# Minibinder interface with a Nocardia ester cyclase

Target, a Nocardia ester cyclase (possibly one domain): MTPRGVLTDRAAIRERYVELFDGLTEDKFEVLSRYYGENFFIDESHWYGRATGMFLGIPGGNRPVDFRVLHVCELRDGRMSKEQVWLDTAAIMQQLAPAQ

Starting minibinder: SMSPEEVLKLFDKTKGNSARAIRELSHLVTGGPFVKLRKMPLKERLKFLKKAKKHVEGDPYLTIAIDVMIEKVERKLKQ

The predicted pose of the binder on its target:
């Protein structure tokens, strides 16, 4: 599992959305802070849901999981030109740790 | 949070030139209000996703996210 950074490769972007949609099922999304500019937005939120599939290389086991997520996105001509997503990976890994 | 139809109306009203409109649509298709999308029947959800894809034409992130979701819905419809 690696920290997320900027993804610009089409295949890499697709792979991340597949992992997200296959691995997690959202129940609630609570906005903590939002900032909008002319050519960017920043969204800090707390995500709540379940790990209904494999996520970050860990079987989710349909376990509840919650974590802070930060989106920092640049816009150009009404489209996202750069998307950065920062997850609280430590919190996710702690909640999805195998029972040993 | 905004309903799927409210998000599209915001996007239409701003002509896609609003950071808020883009954020709301991004959240709708990638995670947030998809609780509301999950409650839509599959055929209705597919119709909505195809409509949303037209609104984001040229966006390399949202187009890919919507295509992945469309593929998942289409697979379920074939089952």
């Amino acid at each position: 599992m690696t920290p997320r950074g900027v993804l610009t490769d089409r295949a890499a972007i697709r792979e991340r959305y597949v992992e997200l949609f296959d691995g997690l099922t959202e129940d609630k999304f609570e906005v903590l802070s939002r900032y909008y500019g002319e050519n960017f937005f920043i969204d800090e939120s707390h995500w709540y849901g379940r790990a209904t599939g494999m996520f970050l290389g860990i079987p989710g086991g349909n376990r509840p999981v919650d974590f802070r997520v930060l989106h920092v996105c640049e816009l150009r001509d009404g489209r996202m030109s750069k998307e950065q997503v920062w997850l609280d990976t430590a919190a996710i890994m702690q909640q999805l740790a195998p029972a040993q | 949070s905004m309903s799927p139809e409210e998000v599209l109306k915001l996007f239409d009203k701003t002509k896609g030139n609003s950071a808020r409109a883009i954020r709301e649509l991004s959240h709708l298709v990638t995670g947030g209000p998809f609780v509301k999308l999950r409650k839509m029947p599959l055929k209705e959800r597919l119709k909505f996703l195809k409509k949303a894809k037209k609104h984001v034409e040229g966006d390399p992130y949202l187009t890919i996210a919507i295509d992945v979701m469309i593929e998942k819905v289409e697979r379920k419809l074939k089952q």

The binder's helix 2 lies against target strands carrying Arg34, Tyr36 and Phe41. Its helix 5 follows the target helix bearing Ile13, Arg14, Tyr17 and Phe21, while helix 3 and the loops reach target Glu26, Arg79 and Met80.

All structures and outcomes here are a model's predictions, plausible but untested. Substitutions refer to the binder, and each design is made from the best so far, called the parent.

## Helix 5 and its neighbors

According to the prediction, N17D, R38V, P60A and E71L make the binder far worse at holding the target. In the parent, Arg38 hydrogen-bonds to the target's Glu26 backbone and Glu71 pairs with target Arg14. Neither replacement side chain can do that, but without a reliable pose the cause stays open.

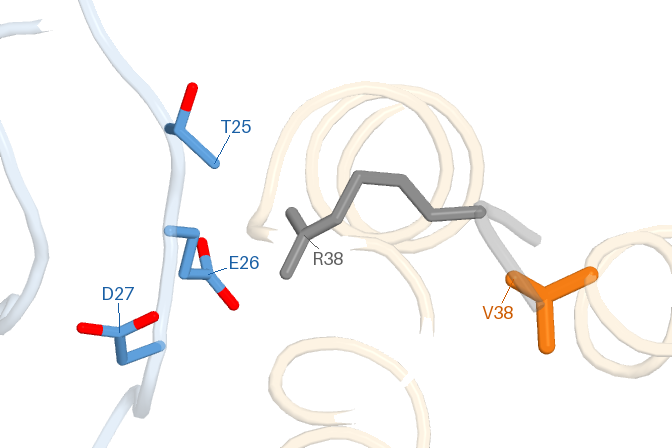
R38V overlaid on the parent's pose near target Thr25, Glu26 and Asp27, with the old side chain gray, the new orange and the target blue. Throughout, dashed lines are the polar contacts of just the one model drawn; a bond that most other predictions lack is treated as absent in the text.

Honestly, the H27W, V29L, G58F, M69W mutant looks like a big step backward in the model. Trp27 extends from target Phe29 to Arg34 and Asp43, Phe58 meets target Arg79, and Trp69 stays on target Phe21. Yet binder Ala19, Ile22 and Asp59 lose contacts, so the added bulk may unseat the binder.

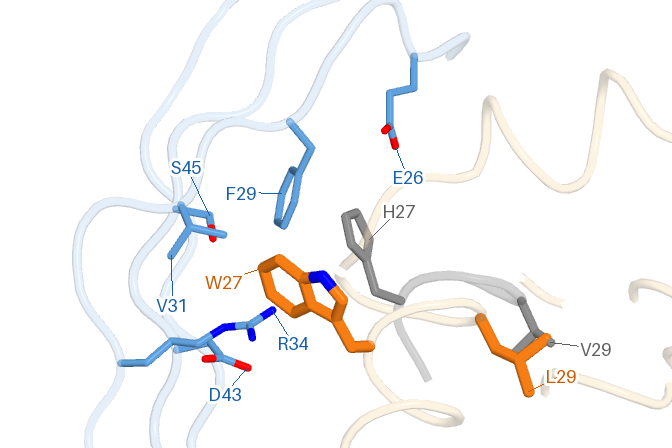
H27W and V29L near target Phe29, Arg34 and Asp43.

The R20E, F34Q, Y61F, M69L variant is predicted to engage the target more strongly than the parent, and replaces it. Phe61 gives up tyrosine's hydrogen bond to the target's Leu7 backbone but stays against Ile13 and Met80, suggesting the ring matters more than the hydroxyl. Leu69 keeps target Phe21, while positions 20 and 34 lose packing. No single substitution can be credited.

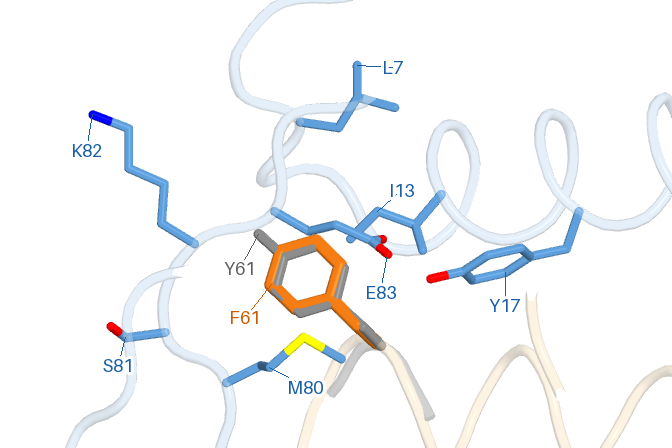
Y61F among target Leu7, Ile13, Met80 and Lys82.

Here's the takeaway for I22A, Q34N, D59Q and A65G: predicted binding deteriorates sharply. Ala22 no longer reaches target Leu75 or Gly78, Gly65 only grazes target Tyr17, and Gln59 loses packing on target Arg79. Trimming nonpolar side chains probably loosens the fit, and glycine may also weaken helix 5.

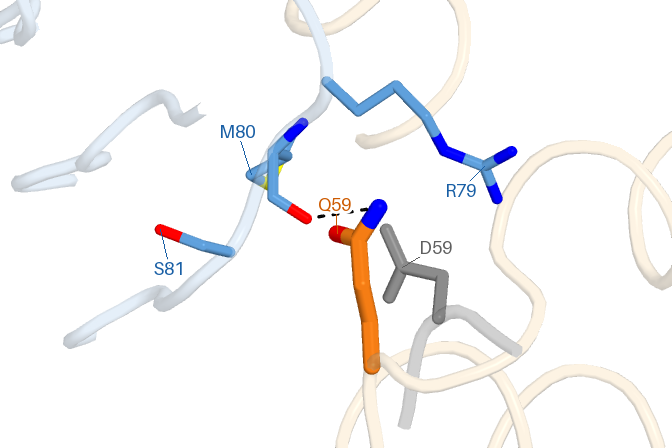
D59Q beside target Arg79, Met80 and Ser81.

In the model, G32L with F61M leaves the binder far worse at holding the target. Leu32 finds target Leu20, Trp47 and Phe67, but Met61 abandons target Met80, Lys82 and Glu83, touching Ile13 and Tyr17 instead. A flexible chain may fill this spot less well than a flat ring.

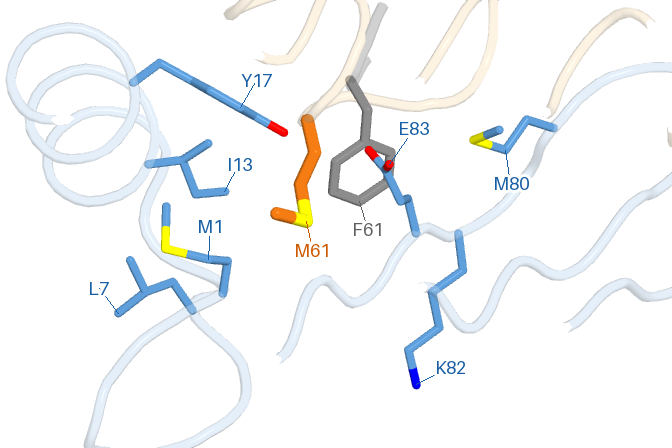
F61M near target Ile13, Tyr17, Met80 and Glu83.

The H27R, P33N, R38K, A65I mutant looks like a major setback in the prediction. It has no dependable pose, so explanations are guesses. Arg27 puts a positive charge where histidine hydrogen-bonded to target Arg34 and Asp43, and Ile65 may be too large for alanine's place against target Tyr17.

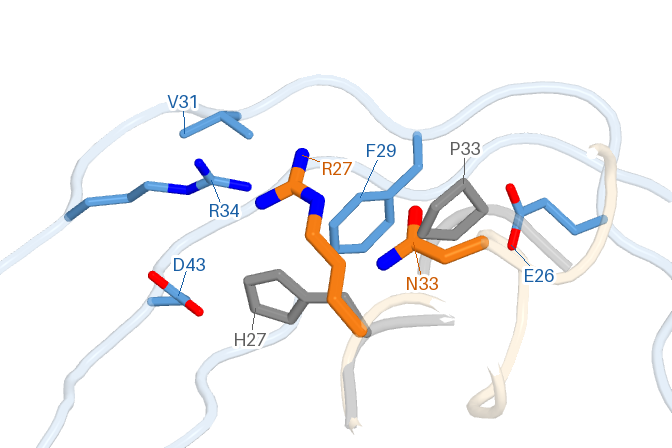
H27R and P33N overlaid on the parent's pose near target Glu26, Arg34 and Asp43.

The P60F, F61M, L69W, E71D variant is expected to engage the target far less strongly than the parent. Phe60 gains target Arg10 and Ile13, Trp69 keeps Phe21, and Asp71 still pairs with Arg14. Met61, however, retains only target Ile13, again pointing to the value of the ring.

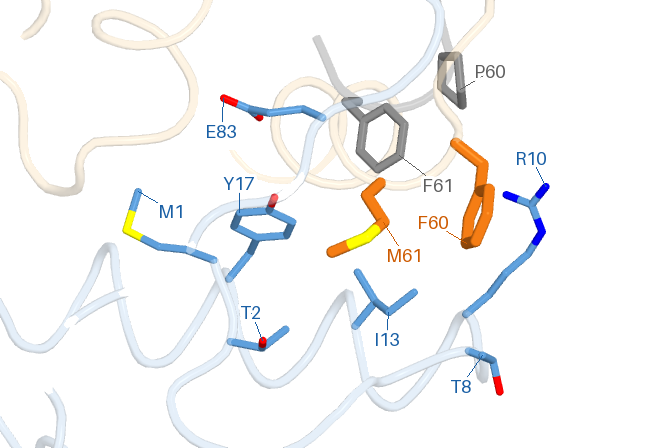
F61M and P60F near target Arg10, Ile13 and Tyr17.

For E24D, Q34D, E57L and E71L, the takeaway is that modelled binding falls steeply. Leu71 cannot form glutamate's salt bridge to target Arg14, and position 57 loses its backbone hydrogen bond to target Arg79. Asp34 leaves target Glu26, perhaps repelled by the like charge.

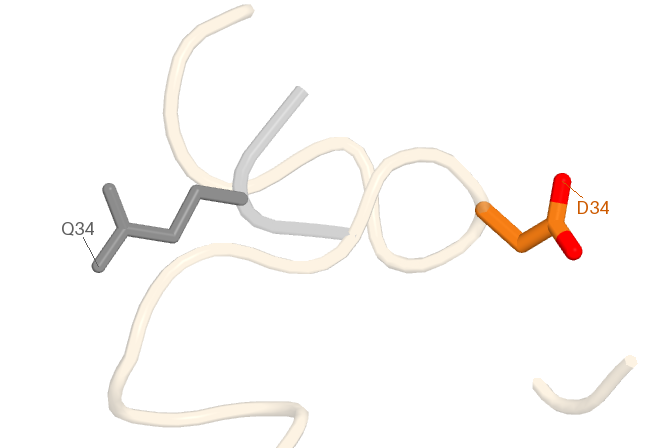
Q34D, with the parent overlaid on the new pose and no target residue close enough to draw.

According to the prediction, P60V and L62W greatly weaken the binder's hold. Val60 gains target Arg10, and Trp62 sits on target Met80 as leucine did. Nearby, binder Glu57 and Asp59 lose contacts with target Arg79, so the larger ring or the missing proline may disturb their loop.

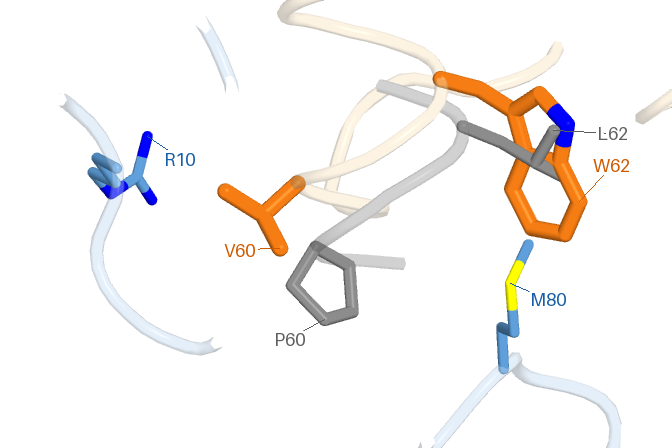
L62W and P60V near target Arg10 and Met80.

## Helix 2 and the surrounding contacts

Honestly, the A19V, R23M, P33G, I64T mutant looks like an improvement in the model, and it becomes the parent. Where alanine barely reached, Val19 nestles against target Tyr36, Glu38, Phe41 and Leu75. Met23 keeps arginine's packing on target Tyr36 and Phe41 without placing a positive charge beside Arg34. Gly33 makes a backbone hydrogen bond to target Glu26, while Thr64 loses Arg10. Better packing and less repulsion plausibly contribute together.

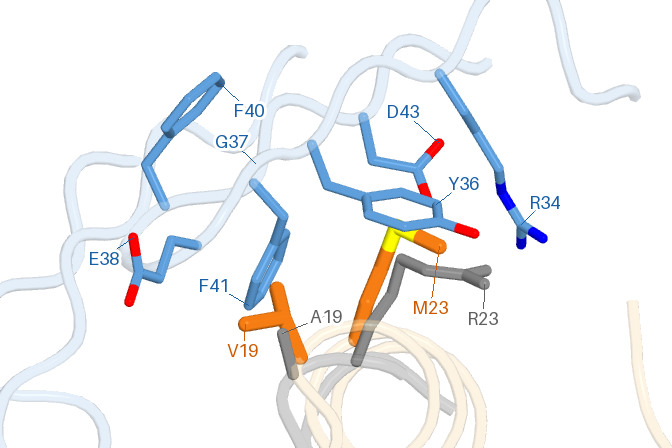
R23M and A19V against target Arg34, Tyr36, Glu38 and Phe41.

The S26H, V68I variant is computed to engage the target more strongly than the parent, and is carried forward. Serine hardly reached the target, whereas His26 rests on its Phe41, His71 and Met80 and hydrogen-bonds to Glu83. Ile68 adds target Tyr17 to valine's Arg14, Val18 and Phe21. Both seem to fill spare room, though their shares cannot be separated.

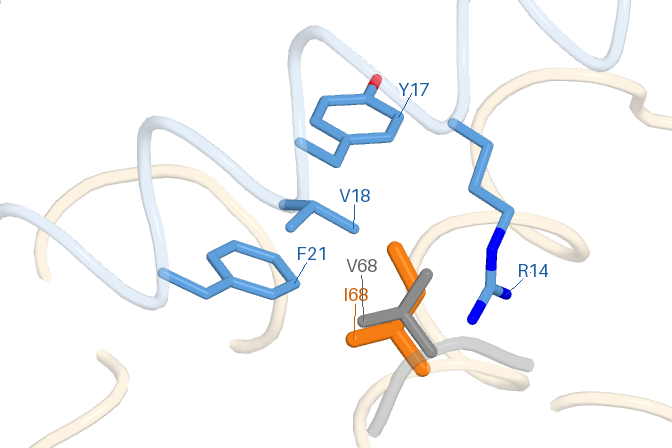
V68I against target Arg14, Tyr17, Val18 and Phe21.

Here's the takeaway for L62I with A65V: predicted binding deteriorates. Position 62 still meets target Met80, and position 65 still meets Tyr17 and Phe21, so the contacts offer no explanation. Side chains branched near the backbone may suit these helical positions poorly.

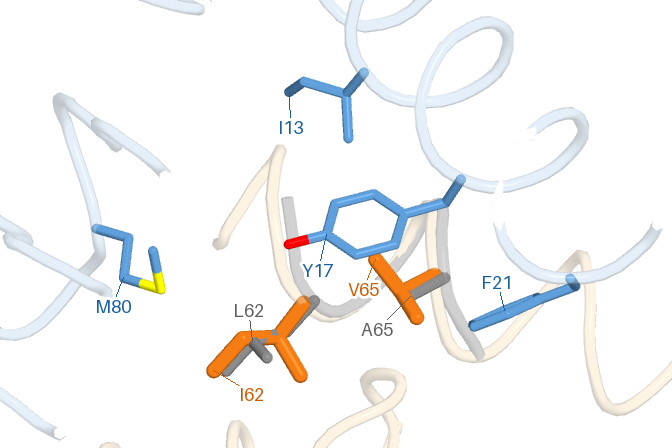
A65V and L62I near target Tyr17, Phe21 and Met80.

By the model's account, M23G, E24D, R38S and D59T make the binder much worse at holding the target. Gly23 surrenders methionine's packing across target Arg34, Tyr36, Phe41 and Asp43, probably leaving a gap. Ser38 loses the hydrogen bond to target Glu26, and Thr59 comes off Arg79. Asp24 preserves the salt bridge to target Arg34.

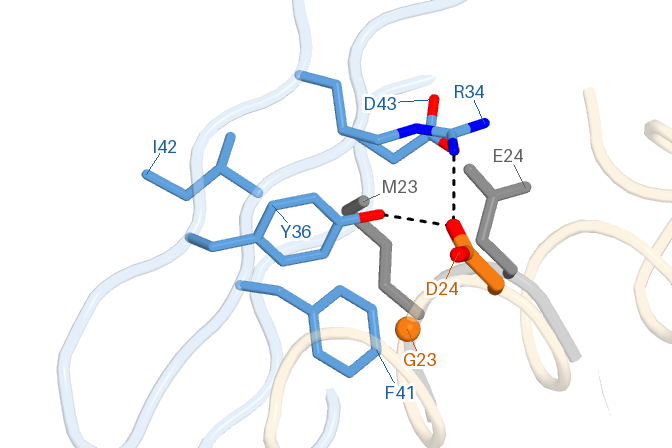
M23G and E24D near target Arg34, Tyr36 and Phe41.

## The charged rim and adjacent packing

The E20D, E24R, E57K, E71R mutant looks like a long step backward in the prediction. Arg24 and Arg71 replace salt bridges to target Arg34 and Arg14 with like-charge encounters, a likely cost. Asp20 pairs with target Arg34 but gives up Tyr36, and position 57 loses its backbone bond to Arg79.

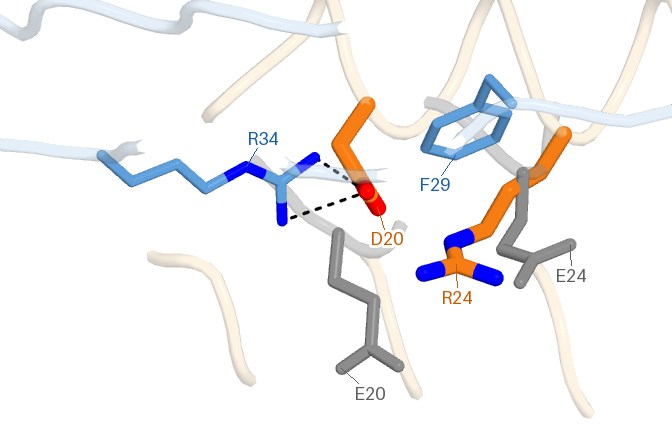
E20D and E24R near target Phe29 and Arg34, with the parent overlaid on the new pose.

The G32V, V35E, V56K, L69Y variant is predicted to engage the target less strongly than the parent. Val32 reaches target Trp47, and Lys56 bonds to the target's Gly78 backbone. These gains may be outweighed because Glu35 trades valine's packing on target Glu26 and Phe29 for a backbone bond that leaves it beside Glu26's like charge. Tyr69 only brushes target Phe21.

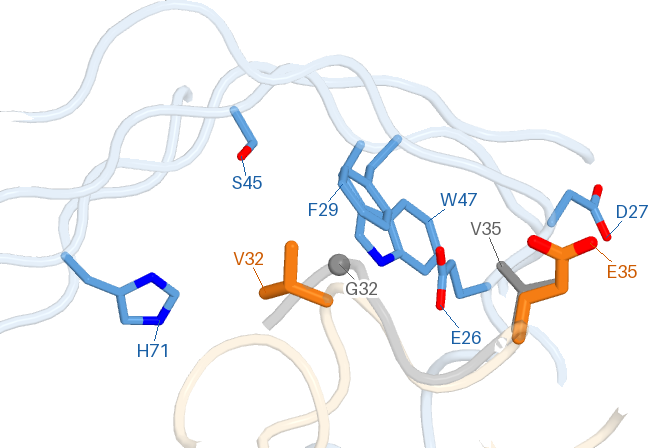
V35E and G32V near target Glu26, Phe29 and Trp47.

The takeaway for S1E, V19W, I22M and H26I is that computed binding drops sharply. Ile26 still packs but cannot hydrogen-bond to target Glu83. Trp19 shifts off target Phe41 toward Gly37 and Asn39, Met22 exchanges Leu75 and Met80 for Phe41, and Glu1 leaves Phe29. A specific fit seems to matter more than extra nonpolar bulk.

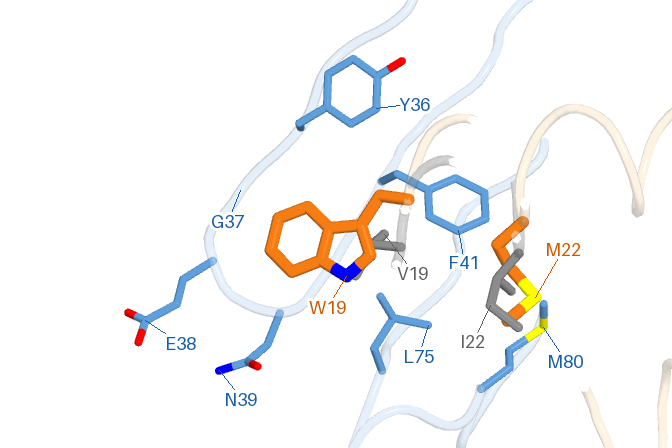
V19W and I22M near target Tyr36, Phe41, Leu75 and Met80.

## The full interface

The best design carries A19V, R20E, R23M, S26H, P33G, F34Q, Y61F, I64T, V68I and M69L. It is predicted to bind far better than the start, with a confidently modelled interface.

Its sequence: SMSPEEVLKLFDKTKGNSVEAIMELHHLVTGGGQVKLRKMPLKERLKFLKKAKKHVEGDPFLTTAIDILIEKVERKLKQ

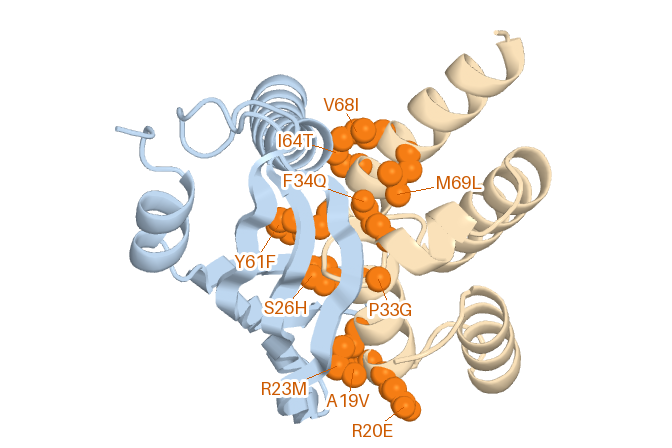
The final complex, with the target pale blue, the binder pale orange and side chains that differ from the start as orange spheres.

The predictions favor two well-fitted, largely nonpolar faces, although grouped substitutions make each position's preference an inference. On helix 2, they favor medium-sized Val19, Ile22 and Met23 over target Tyr36, Phe41, Leu75 and Met80, plus His26, which both packs and bonds to target Glu83. On helix 5, they favor aromatic Phe61 by target Ile13 and Met80, Leu62 on Met80, small Ala65 against Tyr17, and aliphatic Ile68 and Leu69 on Phe21.

Around these faces, the favored design pairs binder Glu24, Glu71 and Lys72 with target Arg34, Arg14 and Asp22, respectively. Binder Arg38 bonds to the target's Glu26 backbone, and Glu57 and Asp59 hold target Arg79 and Met80.

The predictions disfavor positive charges facing target Arg14 or Arg34, acids beside target Glu26, shrinking binder position 22 or 23, losing the ring at 61, and large aromatics at 19, 62 or 69.